Side-chain substitutions in a nanobody against Holliday junction resolvase

This site on Holliday junction resolvase posed a mixed chemical problem. Leucines and tryptophans lay among charged and polar side chains, so a binder had to cover a greasy, largely helical surface while accommodating groups that prefer water. Every structure and outcome here was computed, and none was measured.

Target sequence: MTKSRAKGARAELEFAGLCFDNLGIKVERNLEQSRAGGHDLIGLVGWAPEVKARADIPGRSELLSMWAQTLDQANRASAKPVLAVKVNRRGWTIYVDLADLNDSWQRCKSWAAIEPEDFFQLVREGM

Starting nanobody: QVQLVESGGGLVQAGGSLRLSCAASGSISDYQVLGWYRQAPGKQRELVAAIFSDGSKYYADSVKGRFTLSRDNAKNTVYLQMNSLKPEDTAVYYCNVYGGRYYWGQGTQVTVSS

Folding the sequences together gives this model.
């Protein structure tokens, strides 16, 4: 949808700001390698972030579509999937593969919603 | 590592149907996501349909209502029933599974003639 593209671009810049504020890492939009409906973010080494913005909490079908897109992007980037969703007046939720949180969980089939602070702590611990 | 073998592709007239099968060498119930991608000449690979470990399904807008994804855990097989086929559906169709990593089949060609 056209509205989600516009919100997505602003949200990508905001997410990049969070990365700088929390990690001191410059994350940028890769405008030369964009695919239909989005742009790759570069600079968050080991992770392939997908950023979405919505006016309302996405329903399950939409969230699954976002996660599937995130997995596809991460596969192409040979990196760990991360989906960051900003919802108006509710802030950010970060989705990660449970298998990426602990070596003992590599057989887990679930993905988890976590707070941005916890995601950035996870990234710092892997640095 | 799991091996995936696609079958069921071929040449079909517009309006026709095909059923793609993907046989896995190991248990498909161990994976978070099972799905089908397609790649037409000169285009990027796109996700067509996926089934998640809880049974939830995703379909691309271009195939909703025409394609049906299913699985048979006992046979370790994922199916894509493709109905009302259009020339735009012409592509190589790839089965994949995801569980911390992606595993891909070699693909099966689907060609839809006018």
């Amino acid at each position: 949808m056209t509205k989600s593209r516009a919100k997505g671009a602003r949200a990508e810049l905001e997410f990049a700001g969070l990365c700088f504020d929390n990690l001191g890492i410059k994350v940028e939009r890769n405008l030369e390698q964009s695919r239909a409906g989005g742009h790759d973010l570069i600079g968050l080494v080991g992770w392939a972030p997908e950023v979405k913005a919505r006016a309302d909490i996405p329903g399950r079908s939409e969230l699954l579509s976002m996660w599937a897109q995130t997995l596809d992007q991460a596969n192409r980037a040979s990196a760990k999937p991360v989906l960051a969703v900003k919802v108006n007046r509710r802030g950010w939720t970060i989705y990660v593969d449970l298998a990426d949180l602990n070596d003992s969980w590599q057989r887990c089939k679930s993905w988890a919603a976590i707070e941005p602070e916890d995601f950035f702590q996870l990234v710092r611990e892997g640095m | 590592q799991v091996q995936l073998v696609e079958s069921g592709g071929g040449l079909v007239q517009a309006g026709g149907s095909l059923r793609l099968s993907c046989a896995a060498s190991g248990s498909i119930s161990d994976y978070q996501v099972l799905g089908w991608y397609r790649q037409a000449p000169g285009k990027q690979r796109e996700l067509v349909a996926a089934i998640f470990s809880d049974g939830s399904k995703y379909y691309a807008d271009s195939v909703k209502g025409r394609f049906t994804l299913s699985r048979d855990n006992a046979k370790n097989t994922v199916y894509l029933q493709m109905n009302s086929l259009k020339p735009e559906d012409t592509a190589v169709y790839y089965c994949n599974v995801y569980g911390g990593r992606y595993y891909w089949g070699q693909g099966t060609q689907v060609t839809v003639s006018s």

Numbering ran sequentially along each chain, with no antibody scheme. Each candidate was built on the best design so far, called the reference, and compared with it.

With Asp54→Glu in the binder's CDR2, predicted binding was essentially unaffected. Both acids formed a salt bridge with target Arg60, so the extra methylene apparently added little. The starting design remained the reference.

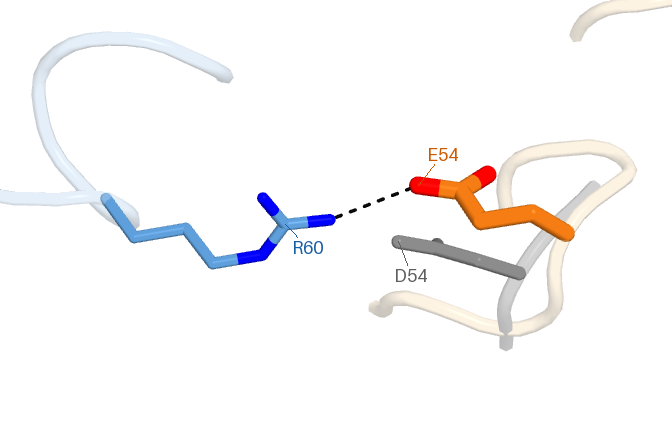
Asp54→Glu beside target Arg60, with the old side chain gray, the new one orange and the target blue. These views use one predicted model apiece and draw its polar contacts as dashes; a bond that most other predictions lack is treated as absent in the text.

The Asp30→Arg + Ser56→Tyr + Tyr58→Ser candidate was predicted to be less able to bind, and was dropped. In CDR1, Arg30 put a positive charge near target Arg107, which the aspartate had only grazed. In CDR2, Tyr56 traded a hydrogen bond to target Arg60 for one to Ser61 and lay against Ser61 and Leu64, while binder Ser58 lost the tyrosine's contact with target Ser65. Repulsion may have contributed, but no substitution was isolated.

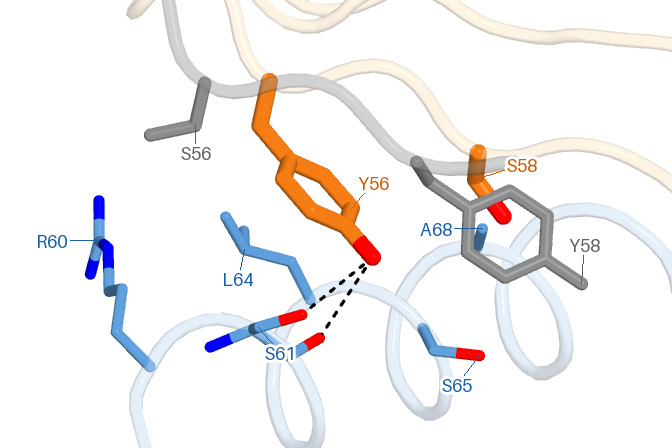
Ser56→Tyr + Tyr58→Ser with target Arg60, Ser61, Leu64, Ser65 and Ala68.

The binder with Tyr58→Glu was a far weaker predicted hit than the reference, and was discarded. The tyrosine had rested on target Ser65, whereas this candidate could not be placed reliably. A carboxylate may be unwelcome here, though no contacts were available to show why.

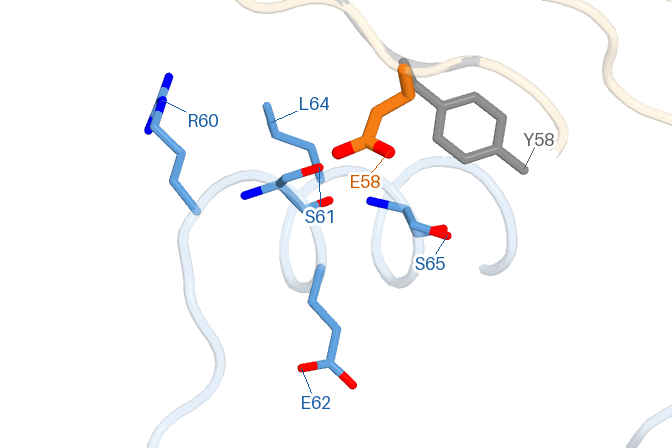
Tyr58→Glu laid onto the earlier design's pose, with target Arg60, Ser61, Glu62, Leu64 and Ser65.

Once Tyr58→Thr + Tyr98→Arg + Gly100→His was introduced, the binder was expected to bind more loosely. In the reference's CDR3, Tyr98 lay against target Leu71 and hydrogen-bonded to target Asp97, which binder Gly100 just brushed. The candidate had no dependable binding geometry, leaving the cause unresolved, and the reference stood.

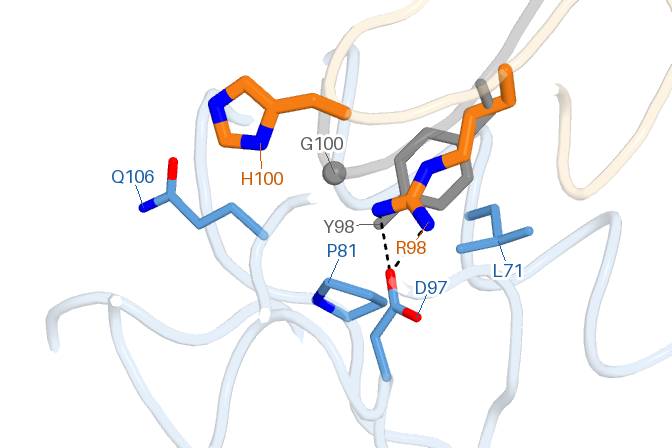
Tyr98→Arg + Gly100→His with target Leu71, Pro81, Asp97 and Gln106.

For Tyr58→Thr alone, the finding was better predicted binding. Where the ring had simply leaned on target Ser65, threonine hydrogen-bonded to the side chain and backbone of target Ser61 and nestled against Leu64 and Ser65. A short, neutral side chain seemed to suit this helix, and the preceding loss probably involved the CDR3 substitutions. This candidate became the reference.

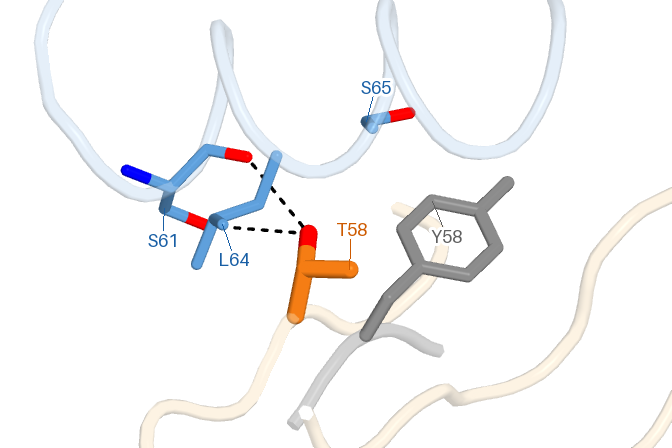
Tyr58→Thr with target Ser61, Leu64 and Ser65.

Tyr102→Ser in CDR3 was assessed next, and the computed verdict was beneficial. The tyrosine had hydrogen-bonded to the backbone of target Ala68 and covered Leu71, Asp72 and Asn75. Serine kept only the Asn75 contact, but the binder's framework Leu47 now reached target Ala68. Removing the ring may have let the framework settle against the helix. Ser102 was carried forward.

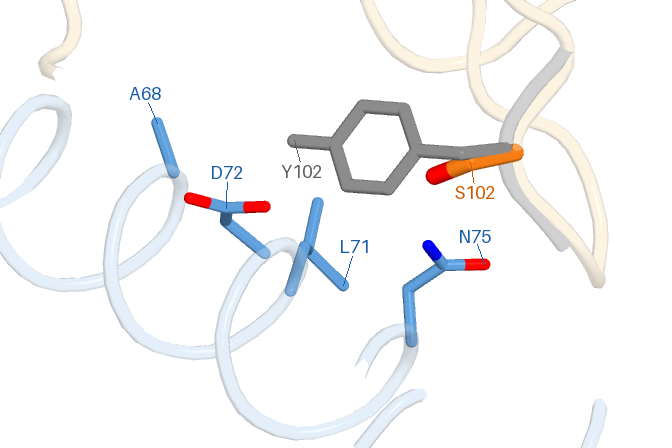
Tyr102→Ser with target Ala68, Leu71, Asp72 and Asn75.

With Phe52→Asp + Gly55→Asp + Ser56→Thr in CDR2, predicted binding improved. Asp52 still met target Leu64 but gave up the ring's contacts with Trp67 and Trp111. Binder position 55 had no lasting partner before or after. Thr56 kept the hydrogen bond to target Arg60 and added packing against Arg60 and Leu64, plausibly through its extra methyl group. Elsewhere, binder Gln32 gained a hydrogen bond to the target Ser110 backbone and contact with Trp111, and binder Val33 reached target Leu64. All three substitutions entered the reference, their separate contributions unknown.

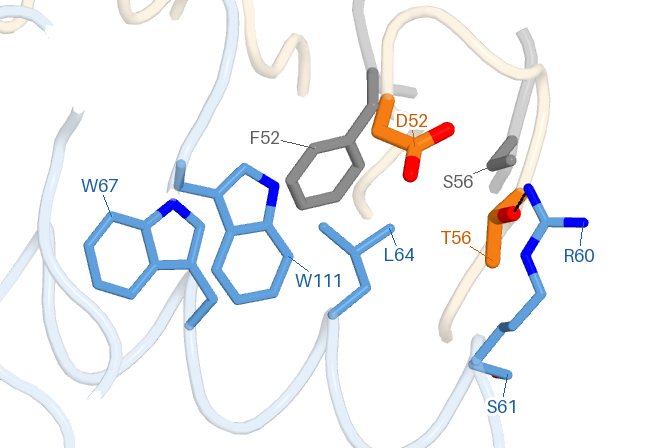
Ser56→Thr + Phe52→Asp with target Arg60, Ser61, Leu64, Trp67 and Trp111.

Val33→Phe in CDR1 was predicted to leave the nanobody less able to bind, and was not kept. The ring retained target Leu71 but exchanged Leu64 for Ala68. Binder Gln32 lost its bond to the target Ser110 backbone, and binder Thr56 came away from target Leu64, suggesting that the bulk displaced its neighbors.

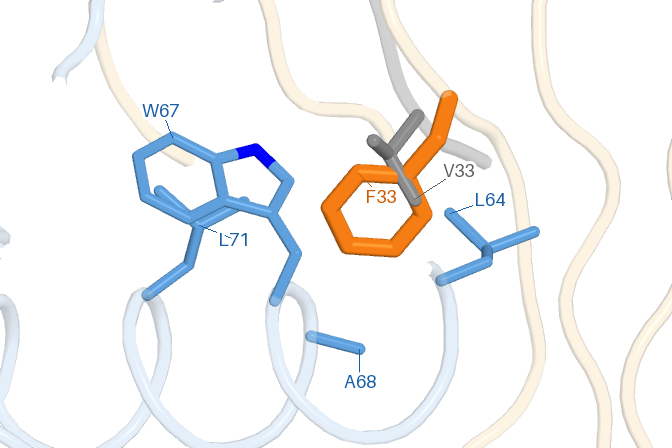
Val33→Phe with target Leu64, Trp67, Ala68 and Leu71.

The binder with Gly99→Asn in CDR3 was modelled as comparable to the reference. Glycine had no consistent partner, and asparagine only skimmed target Arg107, Cys108 and Lys109, apparently too lightly to matter. Glycine stayed.

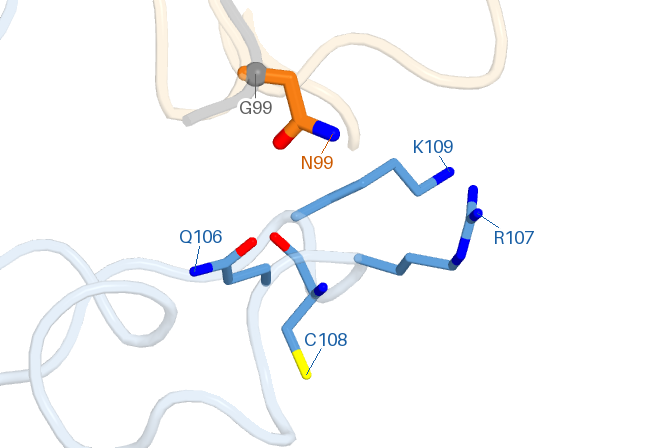
Gly99→Asn with target Gln106, Arg107, Cys108 and Lys109.

Once Ser29→Ala + Asp52→Glu + Asp54→Leu was introduced, the binder was expected to bind far more loosely. In the reference, the backbone of CDR1 Ser29 bonded to target Lys109, binder Asp52 met target Leu64, and binder Asp54 paired with target Arg60. Leucine cannot form that salt bridge, but with three changes and no trustworthy pose, this was only a possible cause. None was retained.

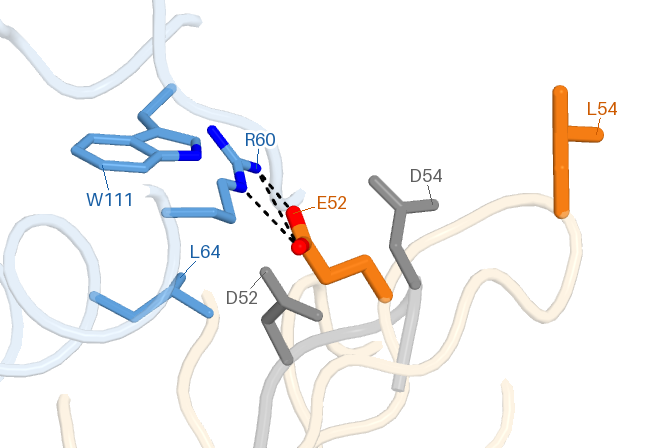
Asp52→Glu + Asp54→Leu with target Arg60, Leu64 and Trp111.

For Thr58→Pro + Tyr98→Met + Ser102→Phe, the finding was far worse predicted binding. Pro58 stayed against target Leu64 and Ser65 but lost the hydrogen bond to Ser61. Binder Met98 touched target Ala68 and Leu71 but, lacking a hydroxyl, gave up the bond to Asp97. Binder Phe102 met target Leu71 as well as Asn75. Binder Val33 also lost target Leu71, and binder Lys57 lost its backbone bond to target Ser61. Greasy contacts seemed poor replacements for these hydrogen bonds, and the reference stood.

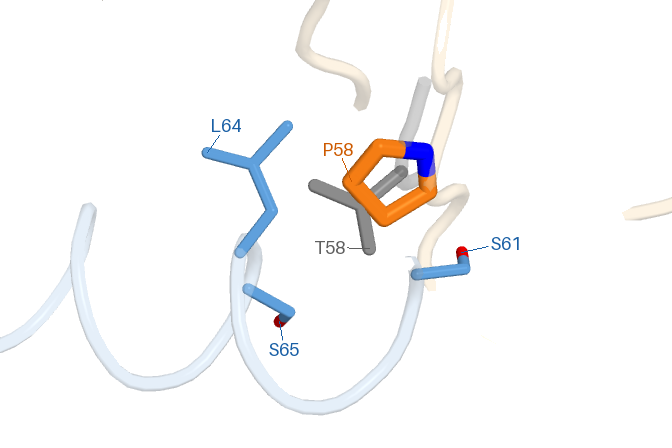
Thr58→Pro with target Ser61, Leu64 and Ser65.

Tyr31→Phe in CDR1 was assessed, and the computed verdict was inconsequential. Either ring only grazed target Lys109, so the hydroxyl appeared to do little at the interface. Tyrosine stayed.

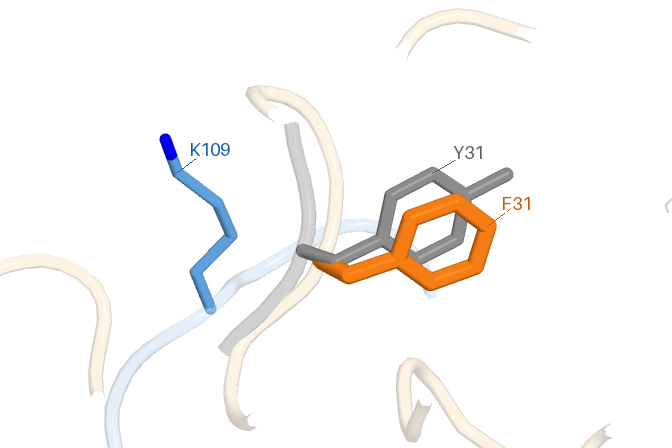
Tyr31→Phe with target Lys109.

With Ser53→Asp in CDR2, predicted binding was about the same. A glancing contact with target Lys109 became a salt bridge, whose benefit may have been offset by the cost of stripping water from both charges. Serine stayed.

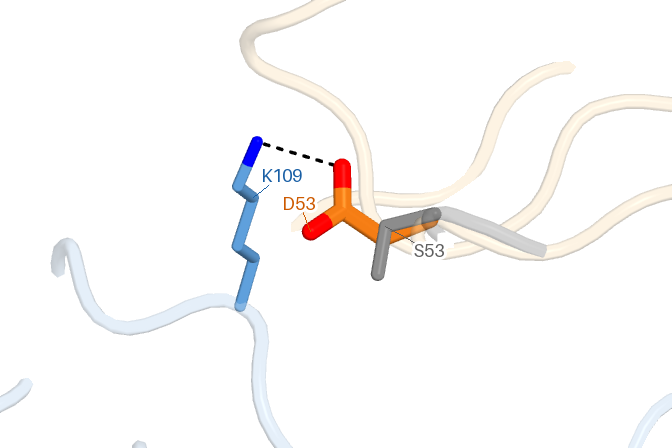
Ser53→Asp with target Lys109.

Ile51→Pro in CDR2 was predicted to leave the nanobody far less able to bind, and was discarded. Isoleucine had scarcely reached target Leu64, and the candidate found no reliable placement, so contacts did not explain the loss. Proline may have distorted the backbone supporting the loop.

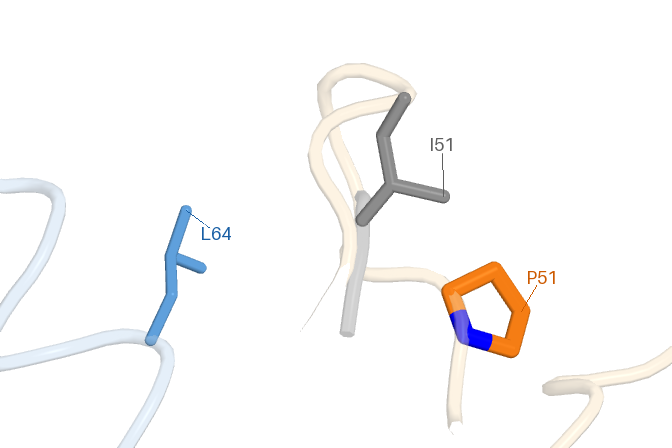
Ile51→Pro with target Leu64.

The binder with Thr58→Gly was a stronger predicted hit, and became the reference. Glycine gave up the hydrogen bond to the target Ser61 backbone and most contact with Ser61, Leu64 and Ser65. However, the binder's framework Arg45 gained a hydrogen bond to target Asn75, and its Leu47 gained contact with target Ser65 and Gln69. Room for the framework to approach seemed worth more than threonine's own interactions.

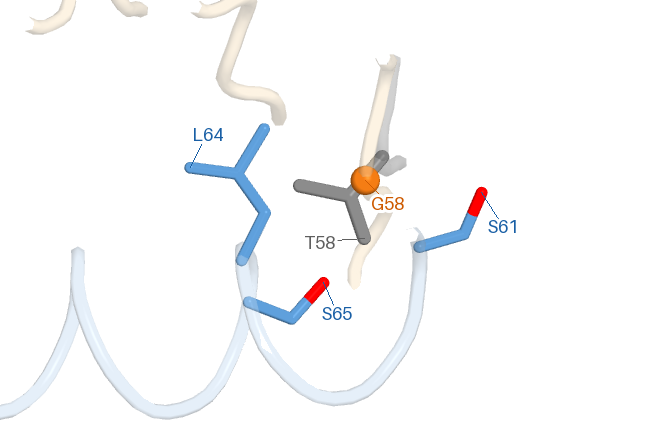
Thr58→Gly with target Ser61, Leu64 and Ser65.

Once Ala50→Ile + Thr56→Gln + Gly58→Asp was introduced in CDR2, the binder was expected to bind far more loosely. Ile50 reached target Ala68 as well as Leu64, and binder Asp58 hydrogen-bonded to target Ser61 and Ser65. Binder Gln56 kept its packing but lost the hydrogen bond to target Arg60. Binder Val33, Arg45 and Leu47 lost their links to target Leu64, Asn75 and Gln69, respectively. The larger side chains may have propped the surfaces apart, and none was kept.

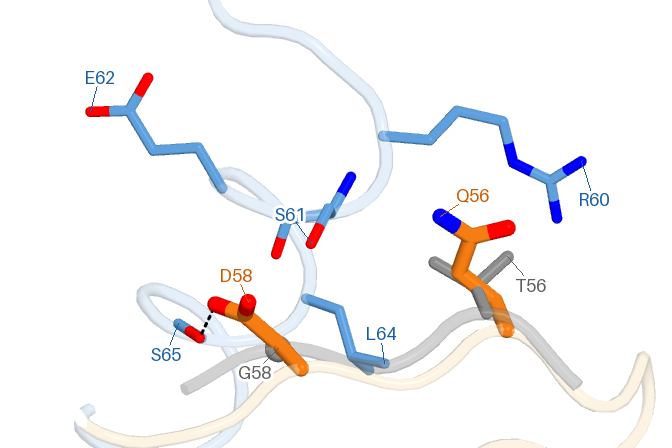
Thr56→Gln + Gly58→Asp with target Arg60, Ser61, Glu62, Leu64 and Ser65.

The best design carried Phe52→Asp + Gly55→Asp + Ser56→Thr + Tyr58→Gly + Tyr102→Ser. It was predicted to bind far better than the start, with a confidently modelled interface.

Final sequence: QVQLVESGGGLVQAGGSLRLSCAASGSISDYQVLGWYRQAPGKQRELVAAIDSDDTKGYADSVKGRFTLSRDNAKNTVYLQMNSLKPEDTAVYYCNVYGGRSYWGQGTQVTVSS

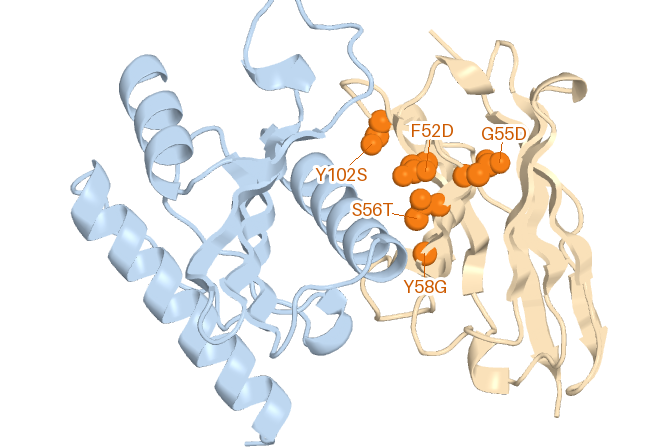
The final complex, with the target pale blue, the binder pale orange and side chains that differ from the start as orange spheres.

Overall, the predictions favored compact side chains against the target's helical face. Binder Val33, Ala50, Asp52 and Thr56 surrounded target Leu64, with the threonine also hydrogen-bonding to target Arg60. The backbones of binder Lys57 and Tyr59 bonded to target Ser61 and Ser65, while the binder's framework Tyr37, Arg45, Leu47 and Trp104 engaged the target from Ser65 to Asn75, including a salt bridge from the arginine to target Asp72. Hydrogen-bond donors at binder Gln32 and Tyr98 served target Asp97, and the tyrosine ring covered target Leu71.

On the binder, the predictions preferred glycine at 58, followed by threonine, and serine over tyrosine at 102, while either acid served at 54. They disfavored phenylalanine at 33, proline at 51 and glutamate at 58, along with the combinations that removed Tyr98 or the acid at 54. Leaving room for the whole binding face to settle appeared to matter more than adding local contacts.